# Fitting a nanobody to a response regulator

A protein surface that mixes oily side chains with acidic ones poses a chemical dilemma. Covering the nonpolar groups releases water and favors association, but covering a nearby carboxylate or backbone amide is costly unless the binder replaces the hydrogen bonds that water supplied. The target here, a response regulator from Drouetiella hepatica Uher 2000/2452, offered such a surface to a 112-residue nanobody.

Target sequence: MSRILVVDDFVDNLLFIKALFESEEYTVDTATSGFAAIDLVEELRPDVVLLDIFLSDMIGYTVVERIRQNPKLTETRIVLSTASSVLDESEAMASGADVFLRKPFDSDHLLVIVKKLCARNNDRQKIT

Starting nanobody: EVQLVESGGGLVQAGGSLRLSCVASGITFDNFYMAWYRQPPGNERDWVATISGDYILYADSVKGRFTVSRDNAKNTLYLQMNSLEPEDTATYYCWDYRREIWGQGTLVTVSS

A model of the two together, with the target as the first chain:
């Protein structure tokens, strides 16, 4: 039911995260670039995007901006991540992301965060 | 060798303006990802603003007062600071995310 798009330059990271969430019955798609992510987010309208800030072709904030400016994607939640020790959480949150996580991830913590974000979308659909 | 050099700091009265410069040497400025940080006396560095290509972000505390710009021909990043407040007193640093280097900093002191 819930759909996740995972965006990271490193295929091994994508494969790990994909396997993690598929074991929890999520539909998972992957992208290795910001351009690919923008195309896929518009096509798939995922519930959650797990997005690396440092992509080879653009800063991940550009993907956040595209999602936030698209009225068909108002329900899409964004988790930003980075391995950078310098990047301030306040910068990541100023971009318009819902959550910021610093790598390396705790798998259990990542699952809890995504489950919460997906549950909020489902609850909003039930509200009349 | 790659270096970042900040300049333009100084003493200014509250309500005043300053423009900081960050000059990059030893780098080609064709695709940069840079930020301004500041370190108030006795405190940790705080994020101020980020620029990547035409994409610019500001911390809430400086929105509407500070403006980031660049001149690629001069390998220079600018921070225009208007309506300065005593809380803006800090050493201001530029940071290059791709090369992970800091400049030496330039001190801004805003007096009441």
């Amino acid at each position: 039911m819930s759909r996740i798009l995972v965006v990271d330059d490193f295929v091994d990271n994508l494969l790990f995260i994909k396997a993690l969430f598929e074991s929890e019955e999520y539909t998972v798609d992957t992208a290795t670039s910001g351009f690919a992510a923008i195309d896929l987010v518009e096509e798939l309208r995922p519930d959650v995007v797990l997005l690396d800030i440092f992509l080879s072709d653009m800063i991940g904030y550009t993907v956040v901006e595209r999602i936030r400016q698209n009225p068909k994607l108002t329900e899409t939640r964004i988790v930003l991540s980075t391995a950078s020790s310098v990047l301030d959480e306040s910068e990541a949150m100023a971009s318009g992301a819902d959550v910021f996580l610093r790598k390396p991830f705790d798998s259990d913590h990542l699952l809890v965060i995504v489950k919460k974000l997906c549950a909020r979308n489902n609850d909003r659909q039930k509200i009349t | 060798e790659v270096q970042l050099v900040e300049s333009g700091g100084g003493l200014v009265q509250a309500g005043g303006s300053l423009r900081l410069s960050c000059v990059a040497s030893g780098i080609t400025f064709d695709n940069f990802y840079m930020a301004w940080y500041r370190q108030p006396p006795g405190n940790e560095r705080d994020w101020v603003a980020t620029i990547s290509g035409d994409y610019i972000l500001y911390a809430d505390s400086v929105k509407g007062r500070f403006t980031v710009s660049r001149d690629n021909a001069k390998n220079t990043l600018y921070l225009q600071m208007n309506s300065l407040e005593p809380e803006d007193t800090a050493t201001y640093y530029c940071w290059d995310y791709r090369r992970e280097i800091w400049g030496q900093g330039t001190l801004v002191t805003v007096s009441s």

All structures and binding changes described here were predicted by computation, not observed in experiments. Residues are numbered sequentially along each chain, without an antibody numbering scheme.

In the starting model, the binder's CDR1 and CDR3 lay against target loops bearing Phe54, Ile59, Val86 and Leu87. CDR2 reached the target's helices at Tyr61, Glu65, Glu91, Ala94 and Ser95, while framework aromatics covered part of the stretch from target Val86 to Ala94. Each variant was made from the current lead, initially this design, and compared with it.

## Tyr55Ser

Binder Tyr55, in CDR2, rested against target Tyr61 and Glu65. Replacing it with serine gave a predicted loss in affinity, and the starting design was kept. The variant could not be placed reliably on the target. Serine was probably too small to supply the surface that the ring had offered.

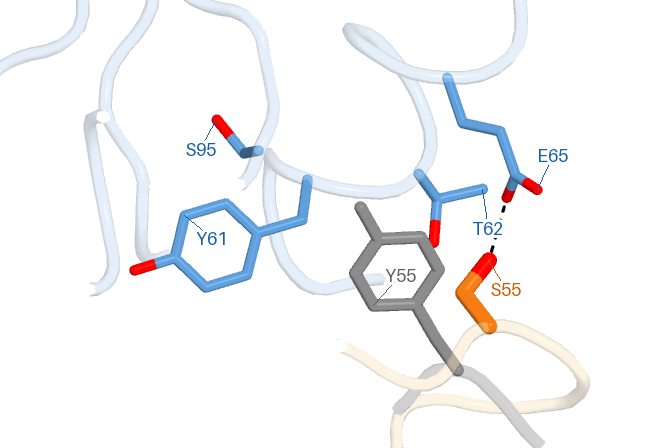
Tyr55Ser near target Tyr61, Thr62, Glu65 and Ser95, with the old side chain gray, the new one orange and target residues blue. In every panel, a dashed line is a polar contact in that particular model; the text follows the consensus of the predictions, so the two can differ.

## Tyr55Ile

The same tyrosine, lying against target Tyr61 and Glu65, was next changed to isoleucine. Tyr55Ile appeared beneficial to binding in the model, and the variant became the current lead. Ile55 kept both neighbors and added target Thr62, suggesting that its branched hydrocarbon fitted this face of the helix.

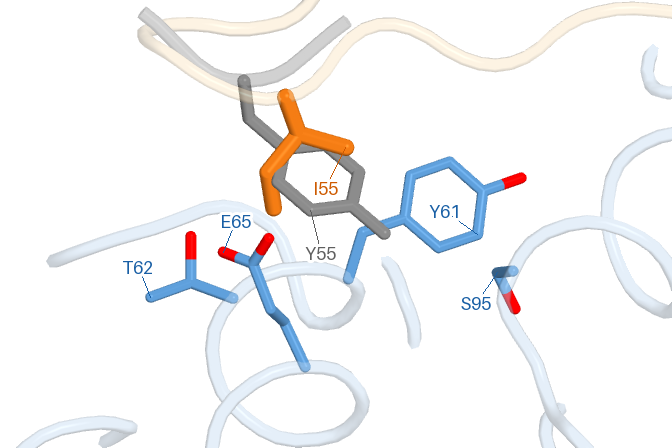
Tyr55Ile beside target Tyr61, Thr62, Glu65 and Ser95.

## Tyr97Glu

Binder Tyr97, in CDR3, touched target Phe54, Leu87 and Glu91 and hydrogen-bonded to the last. The binder bearing Tyr97Glu was predicted to fall far short of the current lead. No dependable complex emerged. In this background, losing the ring while bringing a negative charge near target Glu91 may have been costly.

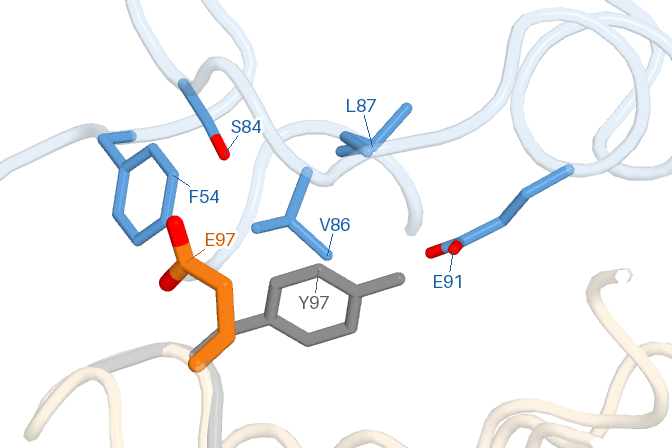
Tyr97Glu, laid onto the earlier design's pose, near target Phe54, Ser84, Leu87 and Glu91.

## Leu57Asn

Binder Leu57, in CDR2, sat against target Tyr61 and Ser95. The Leu57Asn variant showed greatly reduced predicted binding and was discarded. Its position on the target was uncertain, but in this setting the amide presumably gained too little to offset the lost nonpolar contact.

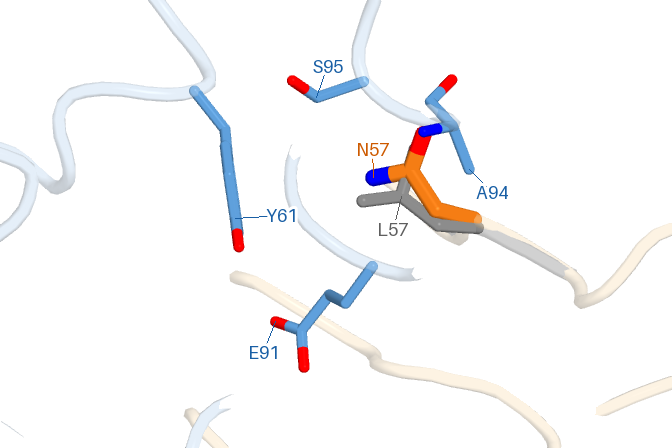
Leu57Asn, superimposed on the earlier pose, among target Tyr61, Glu91, Ala94 and Ser95.

## Ser52Pro/Tyr58Ser

In the binder's CDR2, Ser52 grazed target Ile59 and Tyr58 grazed target Ala94. Computed binding under Ser52Pro/Tyr58Ser was severely impaired. Yet Pro52 pressed against target Ile59 and Tyr61, and Ser58 still brushed Ala94, so the contacts did not explain the loss. Proline may have strained the loop, although neither substitution was tested alone.

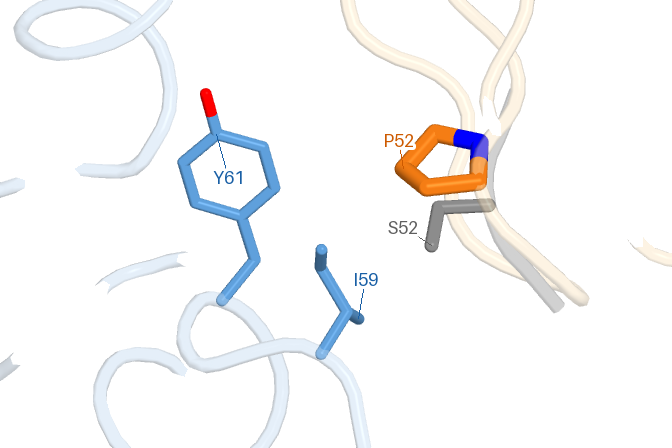
Ser52Pro beside target Ile59 and Tyr61.

## Ser52Gly/Ile55Gln/Tyr97Phe

This variant changed binder Ser52, at the edge of target Ile59; Ile55, against target Tyr61, Thr62 and Glu65; and Tyr97, against target Phe54, Leu87 and Glu91. The prediction was a large loss in affinity, and no trustworthy binding geometry was found. A looser backbone at 52, greater polarity at 55 or removal of the hydroxyl that bonded to Glu91 could each have contributed.

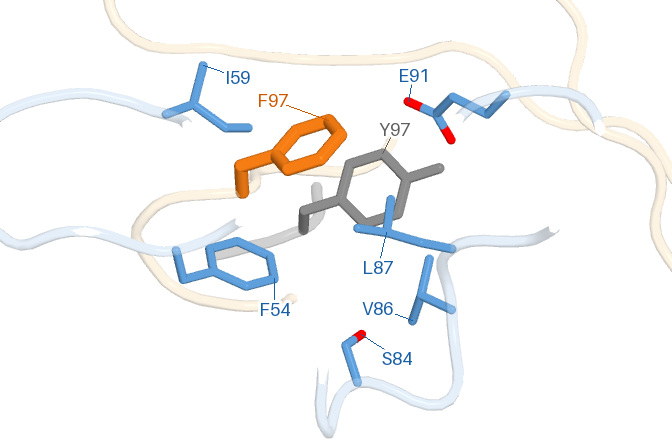
Tyr97Phe amid target Phe54, Val86, Leu87 and Glu91.

## Tyr33Leu/Leu57Tyr/Arg98Phe

Binder Tyr33, in CDR1, contacted target Phe54, Ile59 and Tyr61 and hydrogen-bonded to Tyr61 and Glu91. Binder Leu57 met target Tyr61 and Ser95, whereas Arg98 in CDR3 had no lasting partner. Together the substitutions appeared highly detrimental to modelled binding, and the complex was left poorly defined. Leucine cannot reproduce the hydrogen bonds of Tyr33, which was one plausible cause among several.

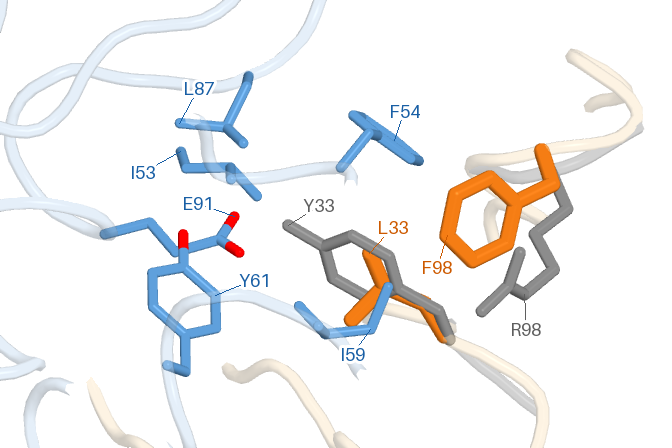
Tyr33Leu and Arg98Phe, laid onto the earlier pose, with target Phe54, Ile59, Tyr61 and Glu91.

## Ile55Tyr/Ile56Arg

Binder Ile55, touching target Tyr61, Thr62 and Glu65, was returned to tyrosine, and its CDR2 neighbor Ile56, which made no consistent contact, became arginine. This binder far outperformed the current lead in predicted binding and replaced it.

Tyr55 now lay on target Ile59 and Tyr61. Binder Tyr33 gained packing against target Leu87 and Glu91, and binder Leu57 against Glu91, while binder Tyr97 lost its hydrogen bond to that glutamate. Because the new lead differed from the starting design only by Ile56Arg, the advance over the start belonged to that substitution. Arg56 had no stable target contact, so it probably acted indirectly, perhaps through loop shape or long-range attraction to an acidic surface.

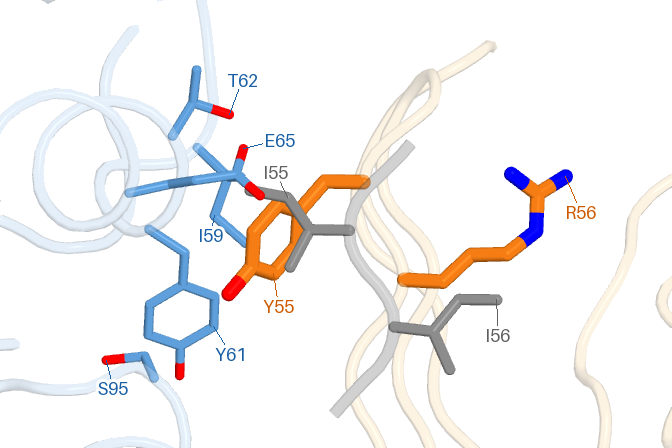
Ile55Tyr and Ile56Arg with target Ile59, Tyr61, Thr62 and Glu65.

## Asp30Gly/Leu57Asn/Tyr97Glu

Binder Asp30, in CDR1, had no regular partner. Leu57 now touched target Tyr61, Glu91, Ala94 and Ser95, and Tyr97 touched target Phe54. The triple variant showed improved predicted binding and became the current lead, carrying Arg56 forward.

Asn57 hydrogen-bonded to the backbone of target Ala94. Glu97 stayed against target Phe54 and bonded to Ser84, while Gly30 remained unengaged. Both Leu57Asn and Tyr97Glu had fared very poorly alone in the earlier lead. The changed CDR2 may have positioned their polar groups better, or removing Asp30 may have offset the added charge, but no single substitution could be credited.

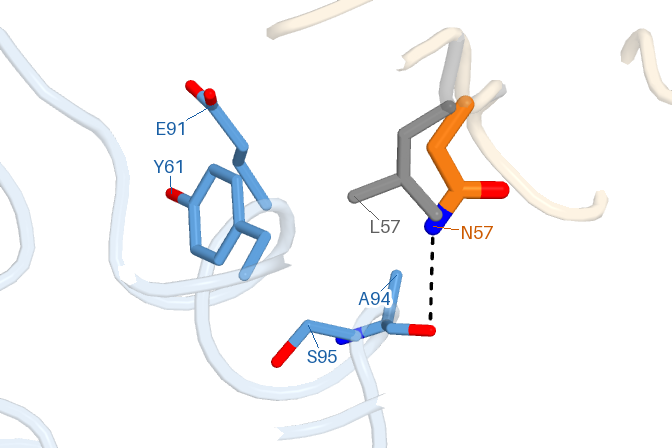
Leu57Asn near target Tyr61, Glu91, Ala94 and Ser95.

## Ser52Val/Asn57Leu

Binder Ser52 rested on target Ile59, and Asn57 held the backbone of target Ala94. Under Ser52Val/Asn57Leu, modelled binding was greatly impaired. The nanobody shifted, neither new residue kept a stable contact, and framework Tyr37 and Trp47 lost their hold on target Asp88. Since earlier leads had accommodated Leu57, crowding by the branched valine was a possible cause, though not an isolated one.

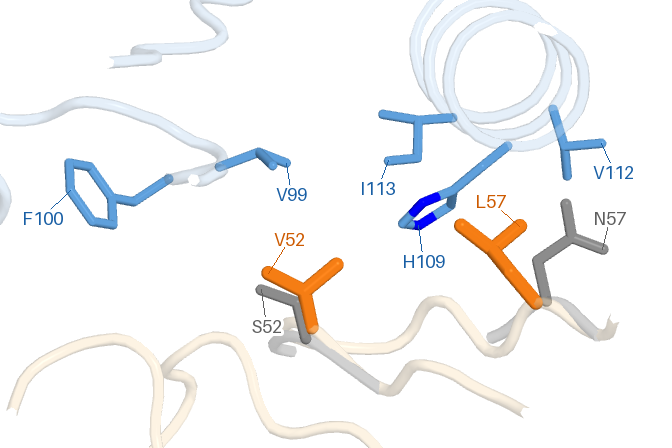
Asn57Leu and Ser52Val, with the old binder laid onto the new pose, and target Val99, Phe100, His109, Val112 and Ile113.

## Glu97Arg

Binder Glu97 leaned on target Phe54 and hydrogen-bonded to Ser84. For arginine at this position, the calculation pointed to a large loss in affinity. No convincing arrangement was obtained. A longer, positive side chain probably could not take over the carboxylate's role as a hydrogen-bond acceptor.

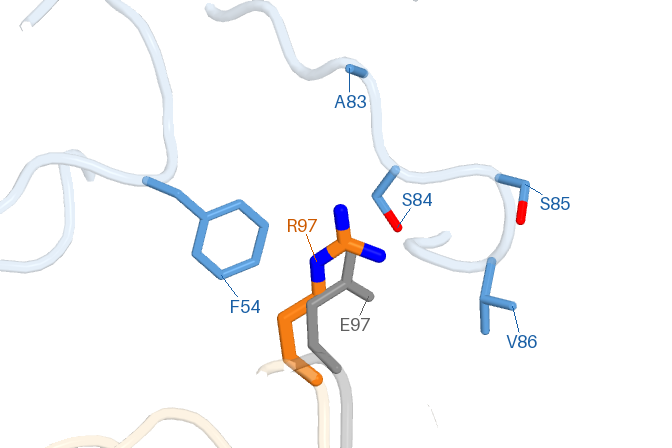
Glu97Arg, superimposed on the earlier pose, near target Phe54, Ser84 and Val86.

## Phe29Ile/Glu97Arg

The same replacement of Glu97, beside target Phe54 and Ser84, was paired with a change at CDR1 Phe29, which had no persistent target contact. The pair appeared detrimental to predicted binding, though less so than Glu97Arg alone. Arg97 touched Phe54 without bonding to Ser84, and binder Tyr37 lost its packing against target Val86. Ile29 did not engage the target, leaving its apparent softening effect unexplained.

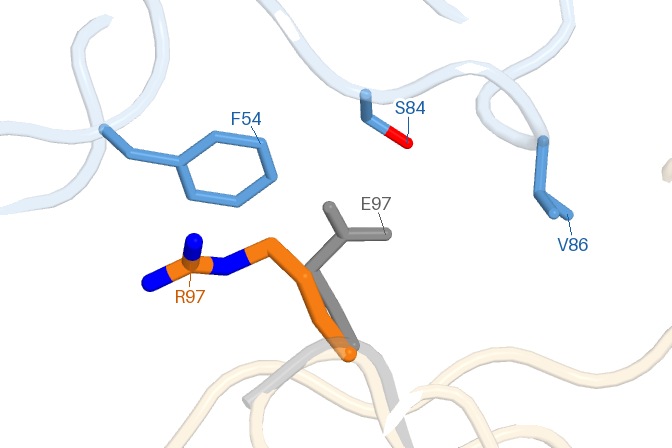
Glu97Arg beside target Phe54, Ser84 and Val86.

## Tyr55Leu

In the current lead, binder Tyr55 spanned target Ile59, Tyr61 and Glu65. The binder bearing Tyr55Leu was computed to underperform that lead by a wide margin, and its placement was unresolved. Leucine may have lacked the ring's reach. Isoleucine had helped in the starting design, so shape and surroundings probably mattered more than hydrophobicity alone.

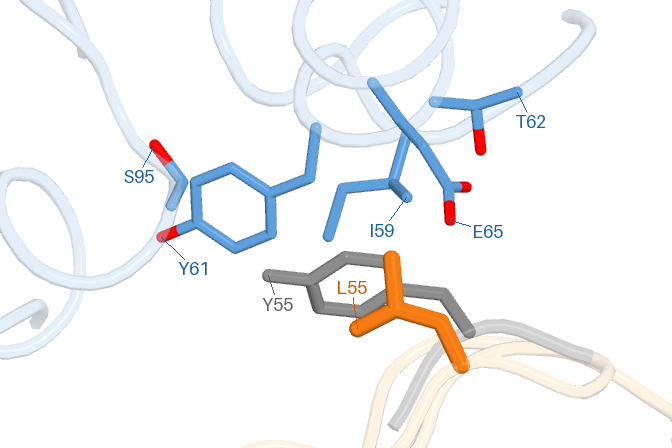
Tyr55Leu near target Ile59, Tyr61, Thr62 and Glu65.

## Tyr55Phe/Tyr58Arg/Glu97Phe

These substitutions replaced binder Tyr55, on target Ile59, Tyr61 and Glu65; Tyr58, now without a regular contact; and Glu97, at target Phe54 and Ser84. The variant showed much weaker predicted binding. Both phenylalanines retained their predecessors' packing partners, and Arg58 found none. The Ser84 hydrogen bond disappeared, as did packing between binder Tyr37 and target Val86. Those losses may have mattered, but the substitutions' effects could not be separated.

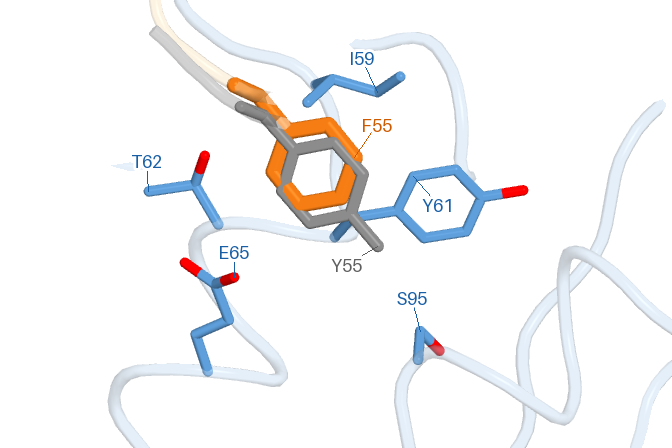
Tyr55Phe beside target Ile59, Tyr61, Thr62 and Glu65.

## Tyr33Leu/Ser52Phe/Tyr55Leu

Binder Tyr33, Ser52 and Tyr55 all converged on target Ile59, with Tyr33 also bonding to target Glu91. Predicted binding under the combined substitutions was severely impaired, and the model settled on no clear orientation. Tyr55Leu alone had already been very damaging, so this result revealed little about the other changes.

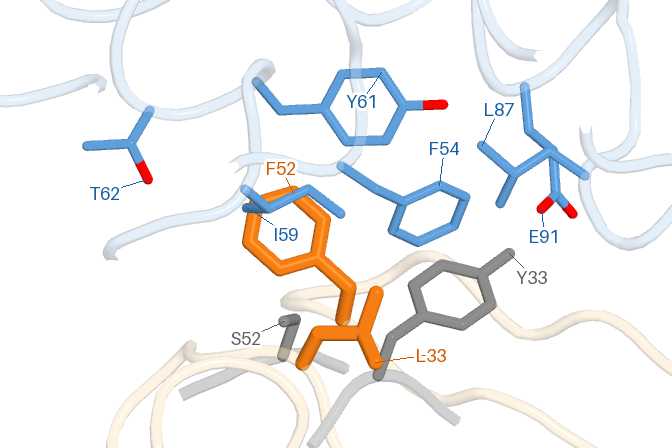
Tyr33Leu and Ser52Phe among target Phe54, Ile59, Tyr61, Leu87 and Glu91.

## Tyr55His/Tyr58Phe

Binder Tyr55, covering target Ile59, Tyr61 and Glu65, became histidine, and the unengaged Tyr58 became phenylalanine. The modelled result was a large drop in affinity. His55 kept Ile59 and Tyr61 but lost Glu65, while Phe58 only skimmed target Ala94. The smaller, more polar ring may have covered the helix less well, although Phe58 could have shared responsibility.

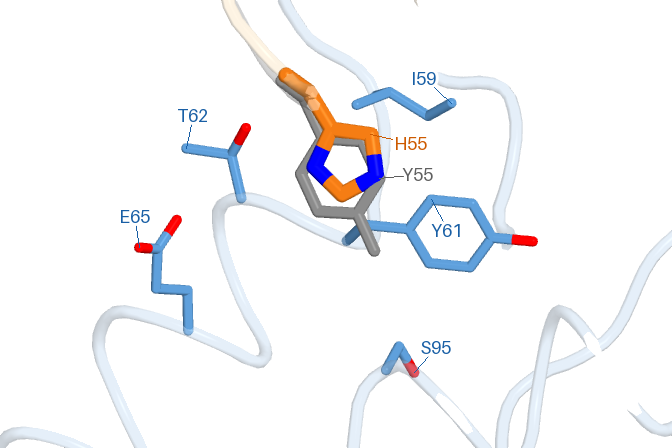
Tyr55His near target Ile59, Tyr61, Thr62 and Glu65.

## Tyr33His

Binder Tyr33 nestled among target Phe54, Ile59, Leu87 and Glu91, hydrogen-bonding to the glutamate. Tyr33His appeared strongly detrimental to computed binding. His33 retained only Phe54 and Ile59. Binder Glu97 also lost its bond to target Ser84, and binder Tyr37 its packing on target Val86. Histidine was probably too short to reach Glu91, and the disturbance seemed to spread across the interface.

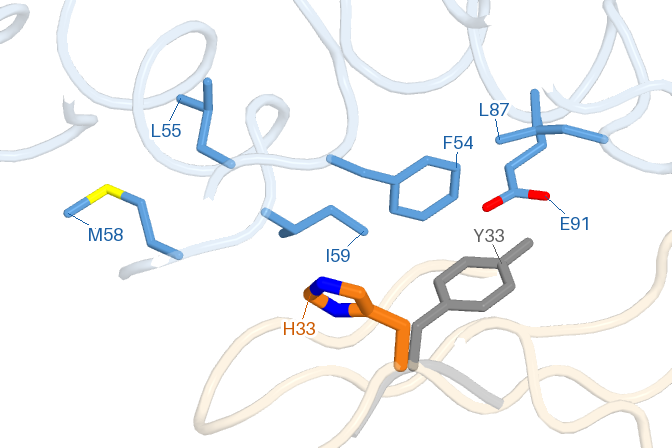
Tyr33His amid target Phe54, Ile59, Leu87 and Glu91.

## The final design

The best design was the starting nanobody with Asp30Gly/Ile56Arg/Leu57Asn/Tyr97Glu. Its interface was modelled with confidence, and its predicted binding was far better than at the start.

Final nanobody: EVQLVESGGGLVQAGGSLRLSCVASGITFGNFYMAWYRQPPGNERDWVATISGDYRNYADSVKGRFTVSRDNAKNTLYLQMNSLEPEDTATYYCWDERREIWGQGTLVTVSS

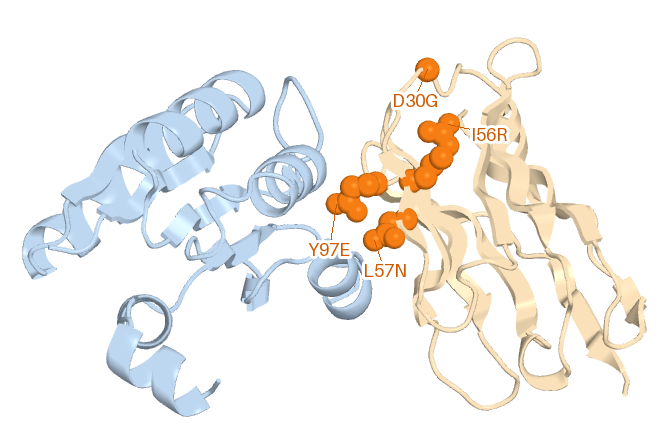
The whole final complex, with the target pale blue, the binder pale orange and side chains that differ from the start as orange spheres.

## What this target wants from a binder

The predictions favored aromatic cover for the target's nonpolar patches, combined with well-placed hydrogen-bond partners. Binder Tyr33 supplied both, covering target Phe54, Ile59 and Leu87 while joining binder Thr50 in bonding to Glu91. Binder Tyr37 bonded to the target backbone at Val86 and Asp88, Trp95 and Trp102 covered target Val86, and Trp47 lay along target Asp88, Ser90, Glu91 and Ala94. Of these binder residues only Tyr33 was varied, so the importance of the others was inferred from contacts.

In the final background, the models preferred a small serine at binder position 52, tyrosine at 55, asparagine at 57 for the backbone of target Ala94, and glutamate at 97 for target Ser84. Arg56 helped without a stable contact, while the contribution of Gly30 remained unknown.

The predictions argued against shortening Tyr33, placing serine or leucine at 55, or reversing the charge at 97. Every variant that replaced Ser52 also fared poorly, though always alongside other changes. Asn57 and Glu97 were favored only as part of a set with Gly30, Tyr55 and Arg56, so a substitution rejected in one background may deserve another test once its surroundings have changed.